The target was an AsnC family protein from *Streptomyces*, possibly one domain of it: MSSNGGPDDSGEEGPHPELCDFCGAVIPGGTVEWLALVRDSSAIHAVDPRLNGKRMLVGCSREHLARLVEQYKCRPFVAAELWAGKIMRALQRHPEGISEEDLAAETGLSAEQVQRAVMWHNIEARRWLEQYGQNEDDGHDGSQ

The site was mostly helical. At one end, A84, I87, M88, L91 and V118 made a greasy patch, with E100, L103 and the H94-I98 loop nearby. H121, N122, A125 and R126 ran through the middle. At the other end stood W128, L129 and Y132, followed by a loop with N135, E136 and D137.

The binder was a 91-residue minibinder, and it began as: MKEEKEERMEELLEDLLDMLELFIPAFKRIVKKAKRLLRRMSSEGRSPEEKRVIKEQMEEIYLLFKKLMQMPQFMIWVLFMAIMKAEEEEE

Modelled complex:
């Protein structure tokens, strides 16, 4: 008696198709997918702060997931990077400014952690600026 | 024995000024790319596909500006905190 015009279409949004983080292949909903949770000091989650510093990896095969996990194991985990990301997110919420004490309370960081995060950020910002601003590799854009 | 560096404030200011010197050429490069793109946009009518490619390039430039502008925000907050601590020490 059922037809295909029922509300069954609304249920298709539940199982999201995933993309393999290694090769980009679509993983159909309802198939076996390979998951791993790895540490990643650059990962700041917009909604759930319990996921900060963690990255969920999705692979279409055991082999692809294993290669992803090995890639992330080779990345150094830098606690100050994670702390700087938390601070950056808080500063974006407070364009009027925020005291060090209020920032520490909002981020859950100690004053020492905030200081180390600032130092790390300044070093990394300098590195990026040196690479981007002092490399003349955009000459193909019609400047030379 | 360089445990007792001069002023913590002086170190922060020197670091900030050094970073600003690097900021200027990076900012100038992004502006240069944006100016080239704007000249292409205004030179003549273009096909829908050409307009789409130009829009994508504008989005890339916007992301570069956004990244670059986040760096001054962090540096400004660092300076603000250093000023506030110097005022507290006078009390």

Two of its helices faced the target. On helix 1, D15 and D18 formed salt bridges with the target's R126, M19 and L22 packed nearby, and R29 reached Y132, N135 and D137. On helix 2, M71 sat against A125, W128 and L129, F74 filled the greasy patch, W77 lay beyond it, and K85 paired with E100. Every structure and every outcome here was computed, with binding judged from modelled interfaces; nothing was measured.

The first mutant combined D15Y, K67M, Q70L and F74H. Binding to the target was predicted to be diminished by it, so the parent stayed. D15 had paired with the target's R126, K67 had lain along W128, Q70 had touched M88, and F74 had filled the patch from I87 to H121. The model gave no trustworthy interface for the mutant. One plausible cost was a polar histidine in a greasy pocket.

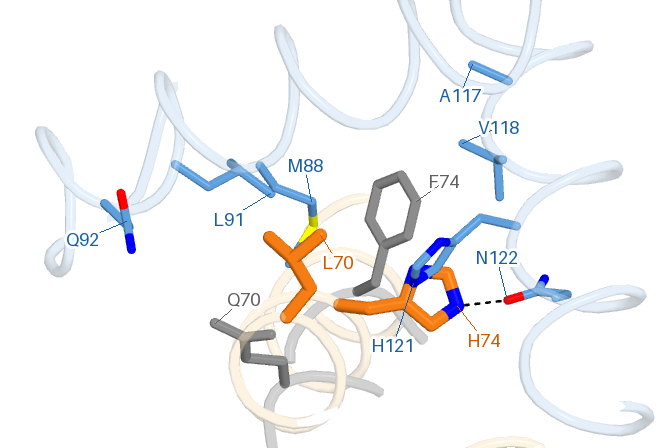
F74H and Q70L near the target's M88, L91, V118 and H121, with the old side chains gray, the new ones orange and the target's residues blue. Only one of the repeated predictions is pictured each time, with dashes for its possible hydrogen bonds; only those that persist from model to model count as bonds in the text.

Next came D18N, M19H, R36F and K67R. Carrying them, the binder was probably a weaker one than the parent, which was kept. D18 had held a salt bridge with the target's R126, M19 had rested on N122 and A125, and R36 had paired with D141. Again no reliable new contacts were modelled. Asparagine carries no charge, so losing the attraction to R126 may have contributed.

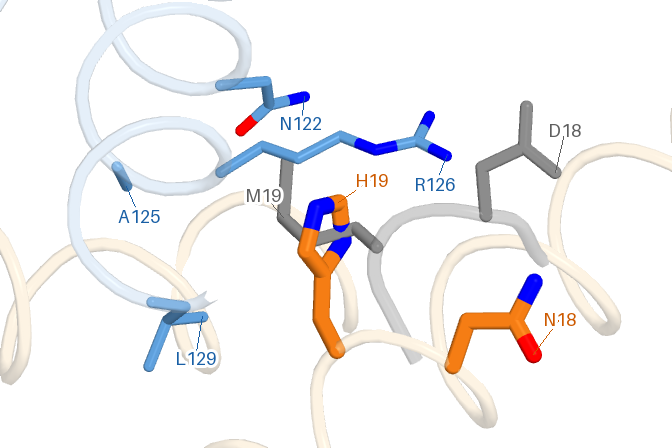
M19H and D18N beside the target's N122, A125, R126 and L129.

Then K67M, F74L and W77M. With these in place, the binder plausibly bound the target worse, and the parent stood. F74 and W77 had covered much of the greasy patch, and W77's side chain had also hydrogen-bonded to the backbone of the target's I98. The mutant's interface could not be modelled with confidence. Neither leucine nor methionine is aromatic, and methionine cannot replace that hydrogen bond, which may explain the loss.

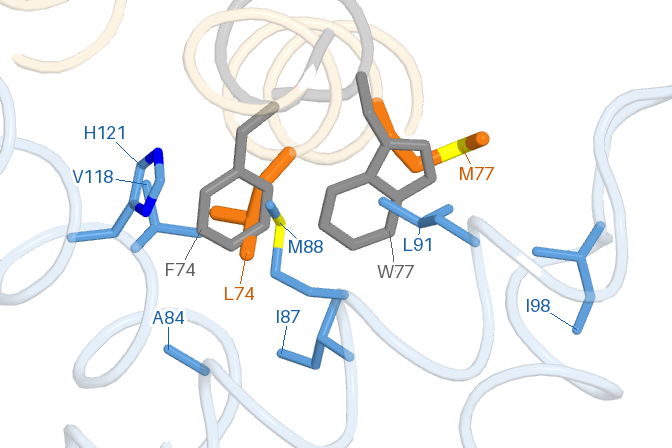
F74L and W77M against the target's I87, M88, L91, I98 and V118.

Here K67E and M71Y were examined. Binding was predicted to be diminished by them, and the parent was unchanged. K67 had lain against the target's W128, and M71 had sat among A125, W128 and L129. No dependable pose emerged for the mutant. Tyrosine is bulkier and more polar than methionine, so it may have suited that hydrophobic spot poorly, though the two edits could not be separated.

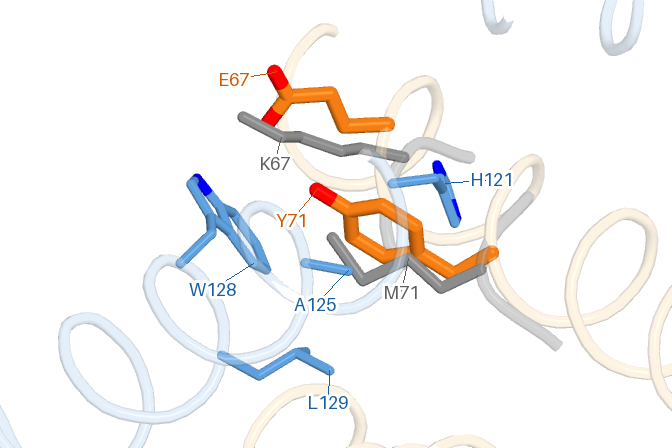
M71Y and K67E near the target's H121, A125, W128 and L129.

The next mutant carried M19I, Q73K and M75L, and was probably a stronger binder than the parent. It became the new parent. I19 touched the target's N122 and R126, where M19 had touched N122 and A125. K73 gained a side-chain hydrogen bond to the backbone of L91, a residue Q73 had only grazed. L75 now met H121, where M75 had made no steady contact. The added contacts probably helped, but the edits arrived together.

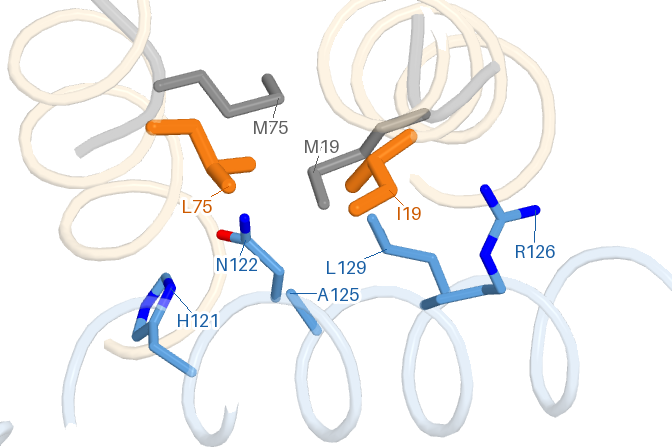
M19I and M75L near the target's H121, N122, A125 and R126.

On that parent, R29K and L63Q were tried. With both in place, the binder plausibly bound the target about the same, and neither was carried forward. K29 kept R29's hydrogen bonds to the backbone of the target's Y132 and N135, and also touched G133. Position 63 had no steady contact before or after. Both lysine and arginine are long and positively charged, which probably explains the even result.

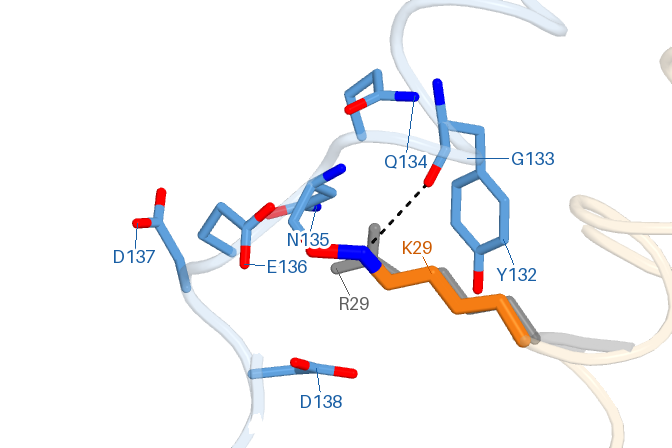
R29K at the target's Y132, G133, N135, E136 and D137.

Now Q70N, F74H and L75V. Binding was predicted to be greatly diminished by this set, and the parent remained. Q70 had touched the target's M88, F74 had filled the patch from A84 to H121, and L75 had met H121. The mutant's pose was too uncertain to read. Histidine is a more polar ring than phenylalanine, so it was again a likely, though unproven, part of the trouble.

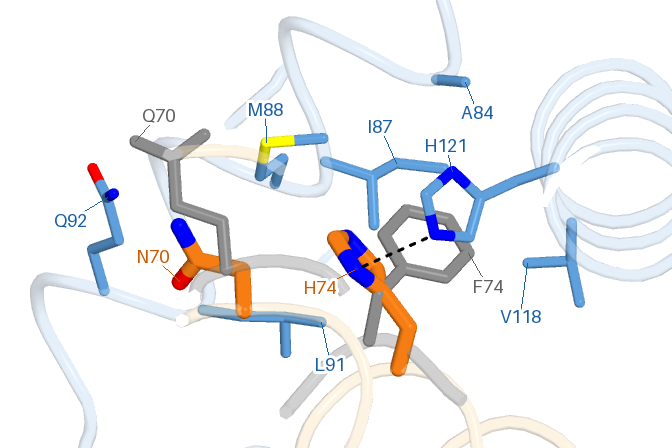
F74H and Q70N at the target's A84, I87, M88, L91, V118 and H121.

D15W, F23D and K73V followed. Carrying them, the binder was probably a far weaker one than the parent, which stayed. D15 had paired with the target's R126, F23 had rested on L129, and K73 had bonded to the backbone of L91. None of the replacements could be placed reliably. Aspartate puts a charge where a greasy ring had faced a leucine, and valine cannot make K73's hydrogen bond; either could have hurt.

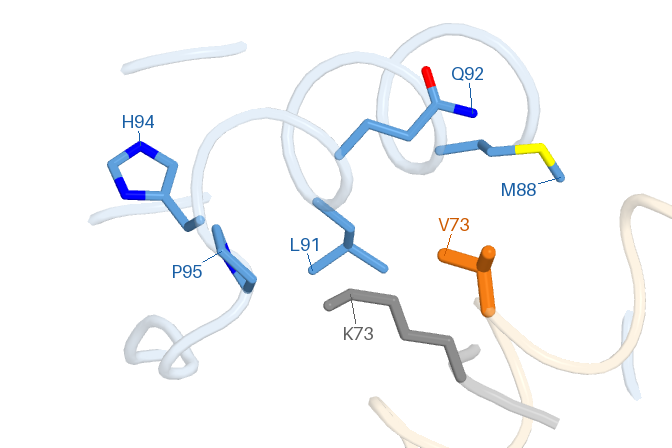
K73V near the target's M88, L91, Q92, H94 and P95.

The following mutant joined F23L, R29K, E60N and L64D. With these edits, the binder plausibly bound the target better, and all four went into the new parent. L23 still lay against the target's L129. K29 still touched Y132, though its backbone hydrogen bonds were absent from this pose. N60 made no steady contact. D64 kept L64's contacts with W128 and Y132 and added a hydrogen bond to Y132, which may have helped.

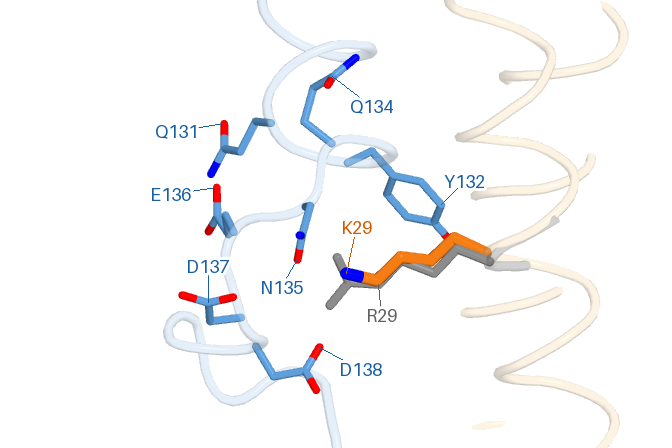
R29K beside the target's Y132, N135, E136 and D137.

Here D15N, I30T and R36N were examined. Binding was predicted to be essentially unaffected by them, and the parent was kept. N15 replaced the salt bridge to the target's R126 with a hydrogen bond, and T30 formed one with Y132, which I30 had only brushed. Position 36 was idle in both. A26 gained contact with Y132 while L22 lost R126. The polar replacements probably compensated for what was removed.

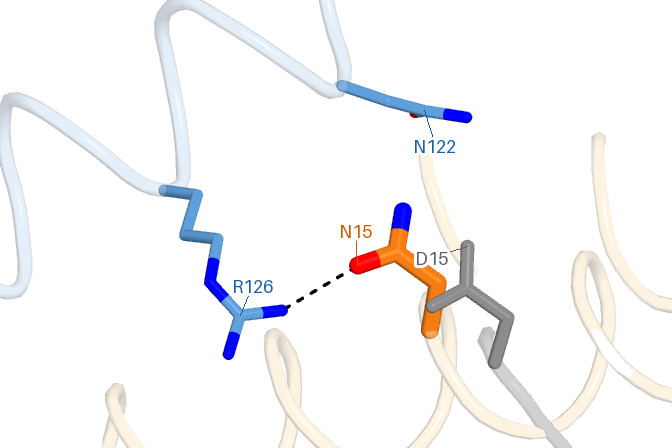
D15N facing the target's N122 and R126.

L23E and L68M came next. Carrying them, the binder was probably weaker than the parent, which stood. E23 still touched the target's L129, and M68 still touched W128. Farther along, K73 lost L91, F74 lost A84 and L75 lost H121, while D15 and L16 picked up N122. A charged glutamate against a leucine is a poor match, which may be the reason.

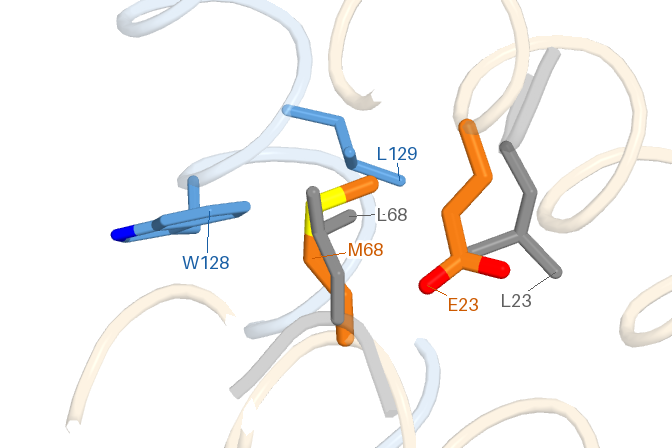
L68M and L23E near the target's W128 and L129.

Then K33M and P72K. With both in place, the binder plausibly bound the target better, and this mutant became the parent. The contacts did not explain why. M33 only skimmed the target's Y132 and D137, and K72 touched nothing steadily. A26 gained Y132, yet D15 lost its salt bridge with R126, and both D64 and L68 moved off W128.

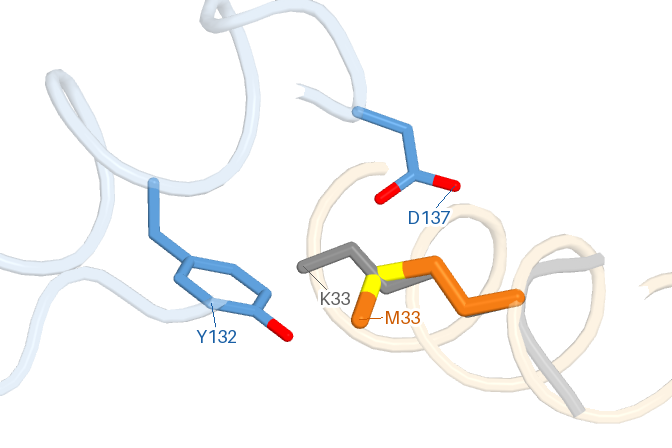
K33M near the target's Y132 and D137, with the old binder laid onto the new pose.

I30L, R36S, K67Q and L75K made up the next mutant. Binding was predicted to be greatly diminished by it, so the parent stayed. L30 still met the target's Y132, Q67 still met W128, and S36 was idle. K75 gave up its packing on H121 for hydrogen bonds to H121 and N122. D15 and D18 even regained salt bridges with R126. Replacing a greasy leucine with a charged lysine may have cost something, but the contacts did not account for so large a drop.

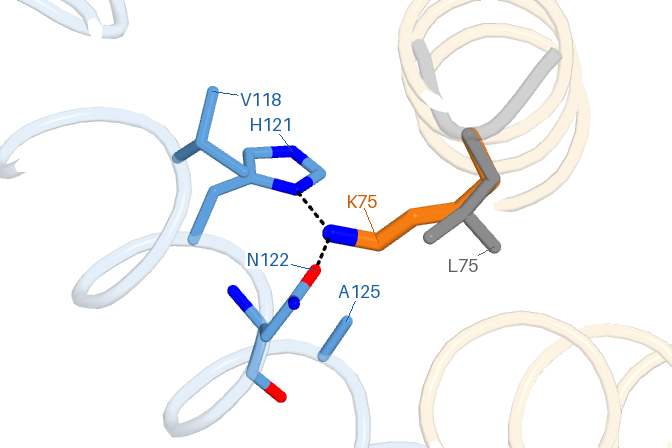
L75K among the target's V118, H121, N122 and A125.

K29Y, I30M, D64Q and F74Y were tried together. Carrying them, the binder was probably weaker than the parent, which was retained. Y29 lost the hydrogen bonds to the backbone of the target's Y132 and N135. M30 added W128, and Q64 kept its hydrogen bond to Y132 but not its packing there. Y74 lost A84 and gained a hydrogen bond to the backbone of A117. Losing K29's bonds was one likely cost.

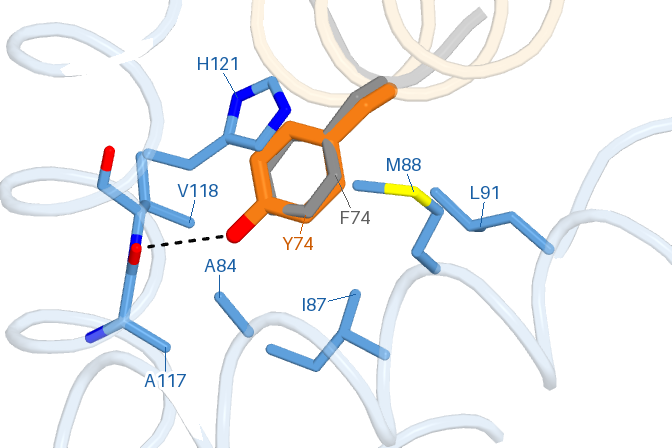
F74Y in the target's patch of A84, I87, M88, L91, A117, V118 and H121.

Next, A26Q, I30Q and F74W. With these in place, the binder plausibly bound the target much worse, and the parent held. The whole pose shifted. W74 left L91 but hydrogen-bonded to H121, while Q26 and Q30 still touched Y132. L22 lost R126 and E130, and K29 lost its bond to the backbone of Y132. Near the start of the binder, K5, M9 and L12 met Q115 instead. Tryptophan's extra bulk may have forced the shift.

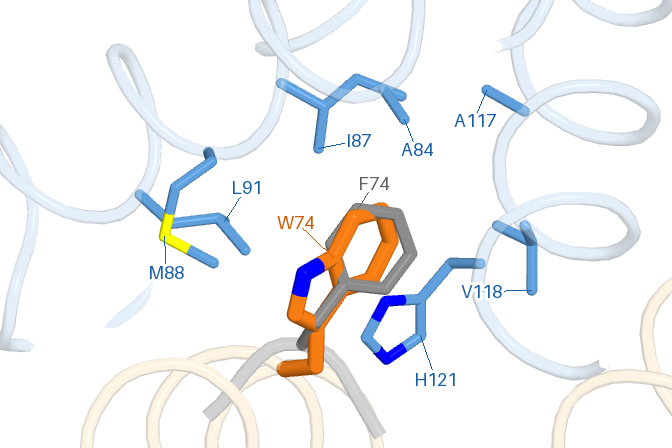
F74W against the target's A84, I87, M88, L91, V118 and H121.

The mutant with L17F and Q70N was examined next. Binding was predicted to be much the same, and the parent did not change. N70 still touched the target's M88, and position 17 had no steady contact with either side chain. D15 regained its salt bridge with R126, and M81 gained S99. Asparagine and glutamine are both polar and uncharged, which fits the small effect.

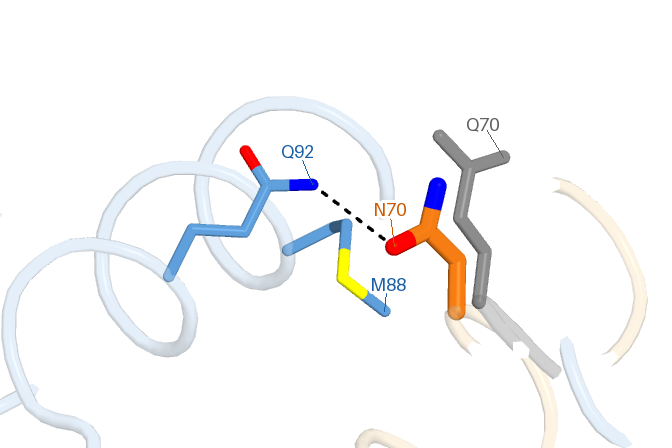
Q70N near the target's M88 and Q92.

L38V and Q70N followed. Carrying them, the binder was probably no different from the parent, which stayed. Position 38 had no steady contact. N70 held on to the target's M88 and added a hydrogen bond to Q92, but that bond brought no predicted gain.

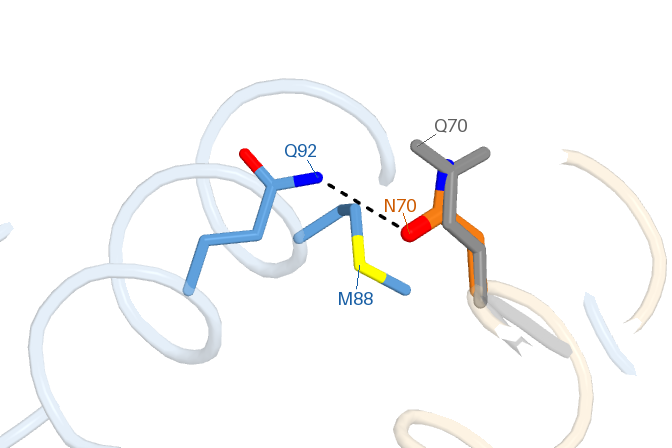
Q70N, here tried with L38V, near the target's M88 and Q92.

I30T, M41V and Q70N were then combined. With them, the binder plausibly bound the target about equally well, and the parent remained. T30 exchanged packing on the target's Y132 for a hydrogen bond to it, N70 again reached M88 and Q92, and position 41 was idle. L68 gained W128 and M81 gained S99, while W77 lost I87. These modest exchanges probably balanced out.

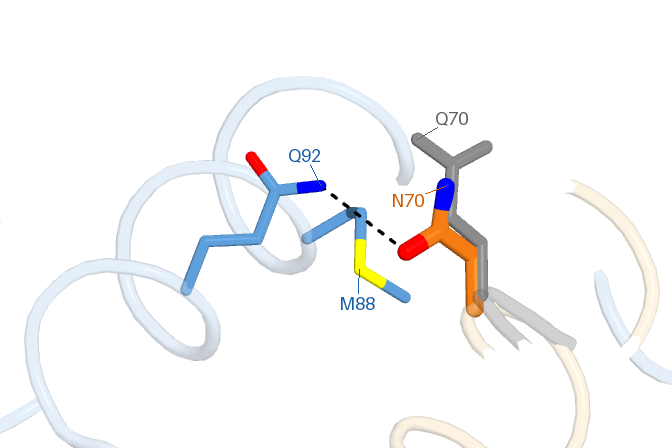
Q70N, here tried with I30T and M41V, near the target's M88 and Q92.

Last came K29I, L68V, K73R and K85Y. Binding was predicted to be diminished by them, and the parent stayed. I29 touched the target's Y132 and E136 but lost the backbone hydrogen bonds. R73 touched M88, L91 and Q92 without K73's bond to L91's backbone. V68 rested on W128, and Y85 lost the salt bridge with E100, though R8 formed one there. Isoleucine cannot make K29's hydrogen bonds, so that loss probably mattered.

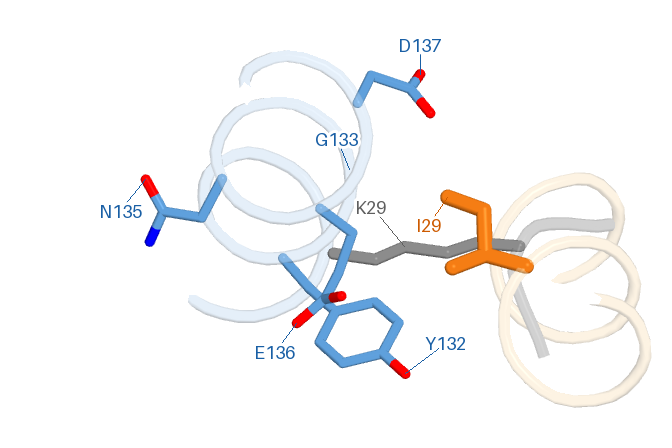
K29I at the target's Y132, G133, N135, E136 and D137.

The best design was therefore the parent that had gained K33M and P72K. It differed from the start by M19I, F23L, R29K, K33M, E60N, L64D, P72K, Q73K and M75L, and was predicted to bind far better than the start, through an interface modelled with confidence: MKEEKEERMEELLEDLLDILELLIPAFKKIVKMAKRLLRRMSSEGRSPEEKRVIKEQMENIYLDFKKLMQMKKFLIWVLFMAIMKAEEEEE

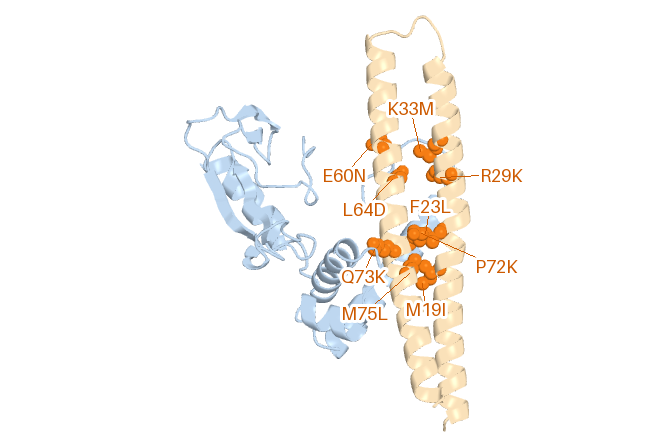
The whole final complex, with the target pale blue, the binder pale orange and the side chains that differ from the start shown as orange spheres.

So what did this target want, as far as the predictions could say? At the greasy patch, they favored phenylalanine at 74: histidine, leucine, tyrosine and tryptophan all appeared only in weaker mutants, though always with other edits. W77 beside it was changed only once, also in a weaker mutant. M71 suited the hydrophobic ground around A125, W128 and L129, and leucine at 23 and 75 suited L129 and H121. Charged replacements at 23 and 75 appeared only in losing sets.

At the polar edges, the predictions favored lysine at 73, bonding to the backbone of L91, and a long, positive side chain at 29, near the backbone of Y132 and N135. K85 matched the target's E100, and D64 gave Y132 a hydrogen-bonding partner. Some positions were forgiving: Q70 tolerated asparagine, I30 tolerated threonine, and D15 tolerated asparagine. The advice, then, is to keep the greasy center greasy and correctly sized, keep hydrogen-bonding side chains at its rim, and avoid putting charge against L129. Because nearly every edit traveled with others, these remain leanings of the predictions, not proven rules.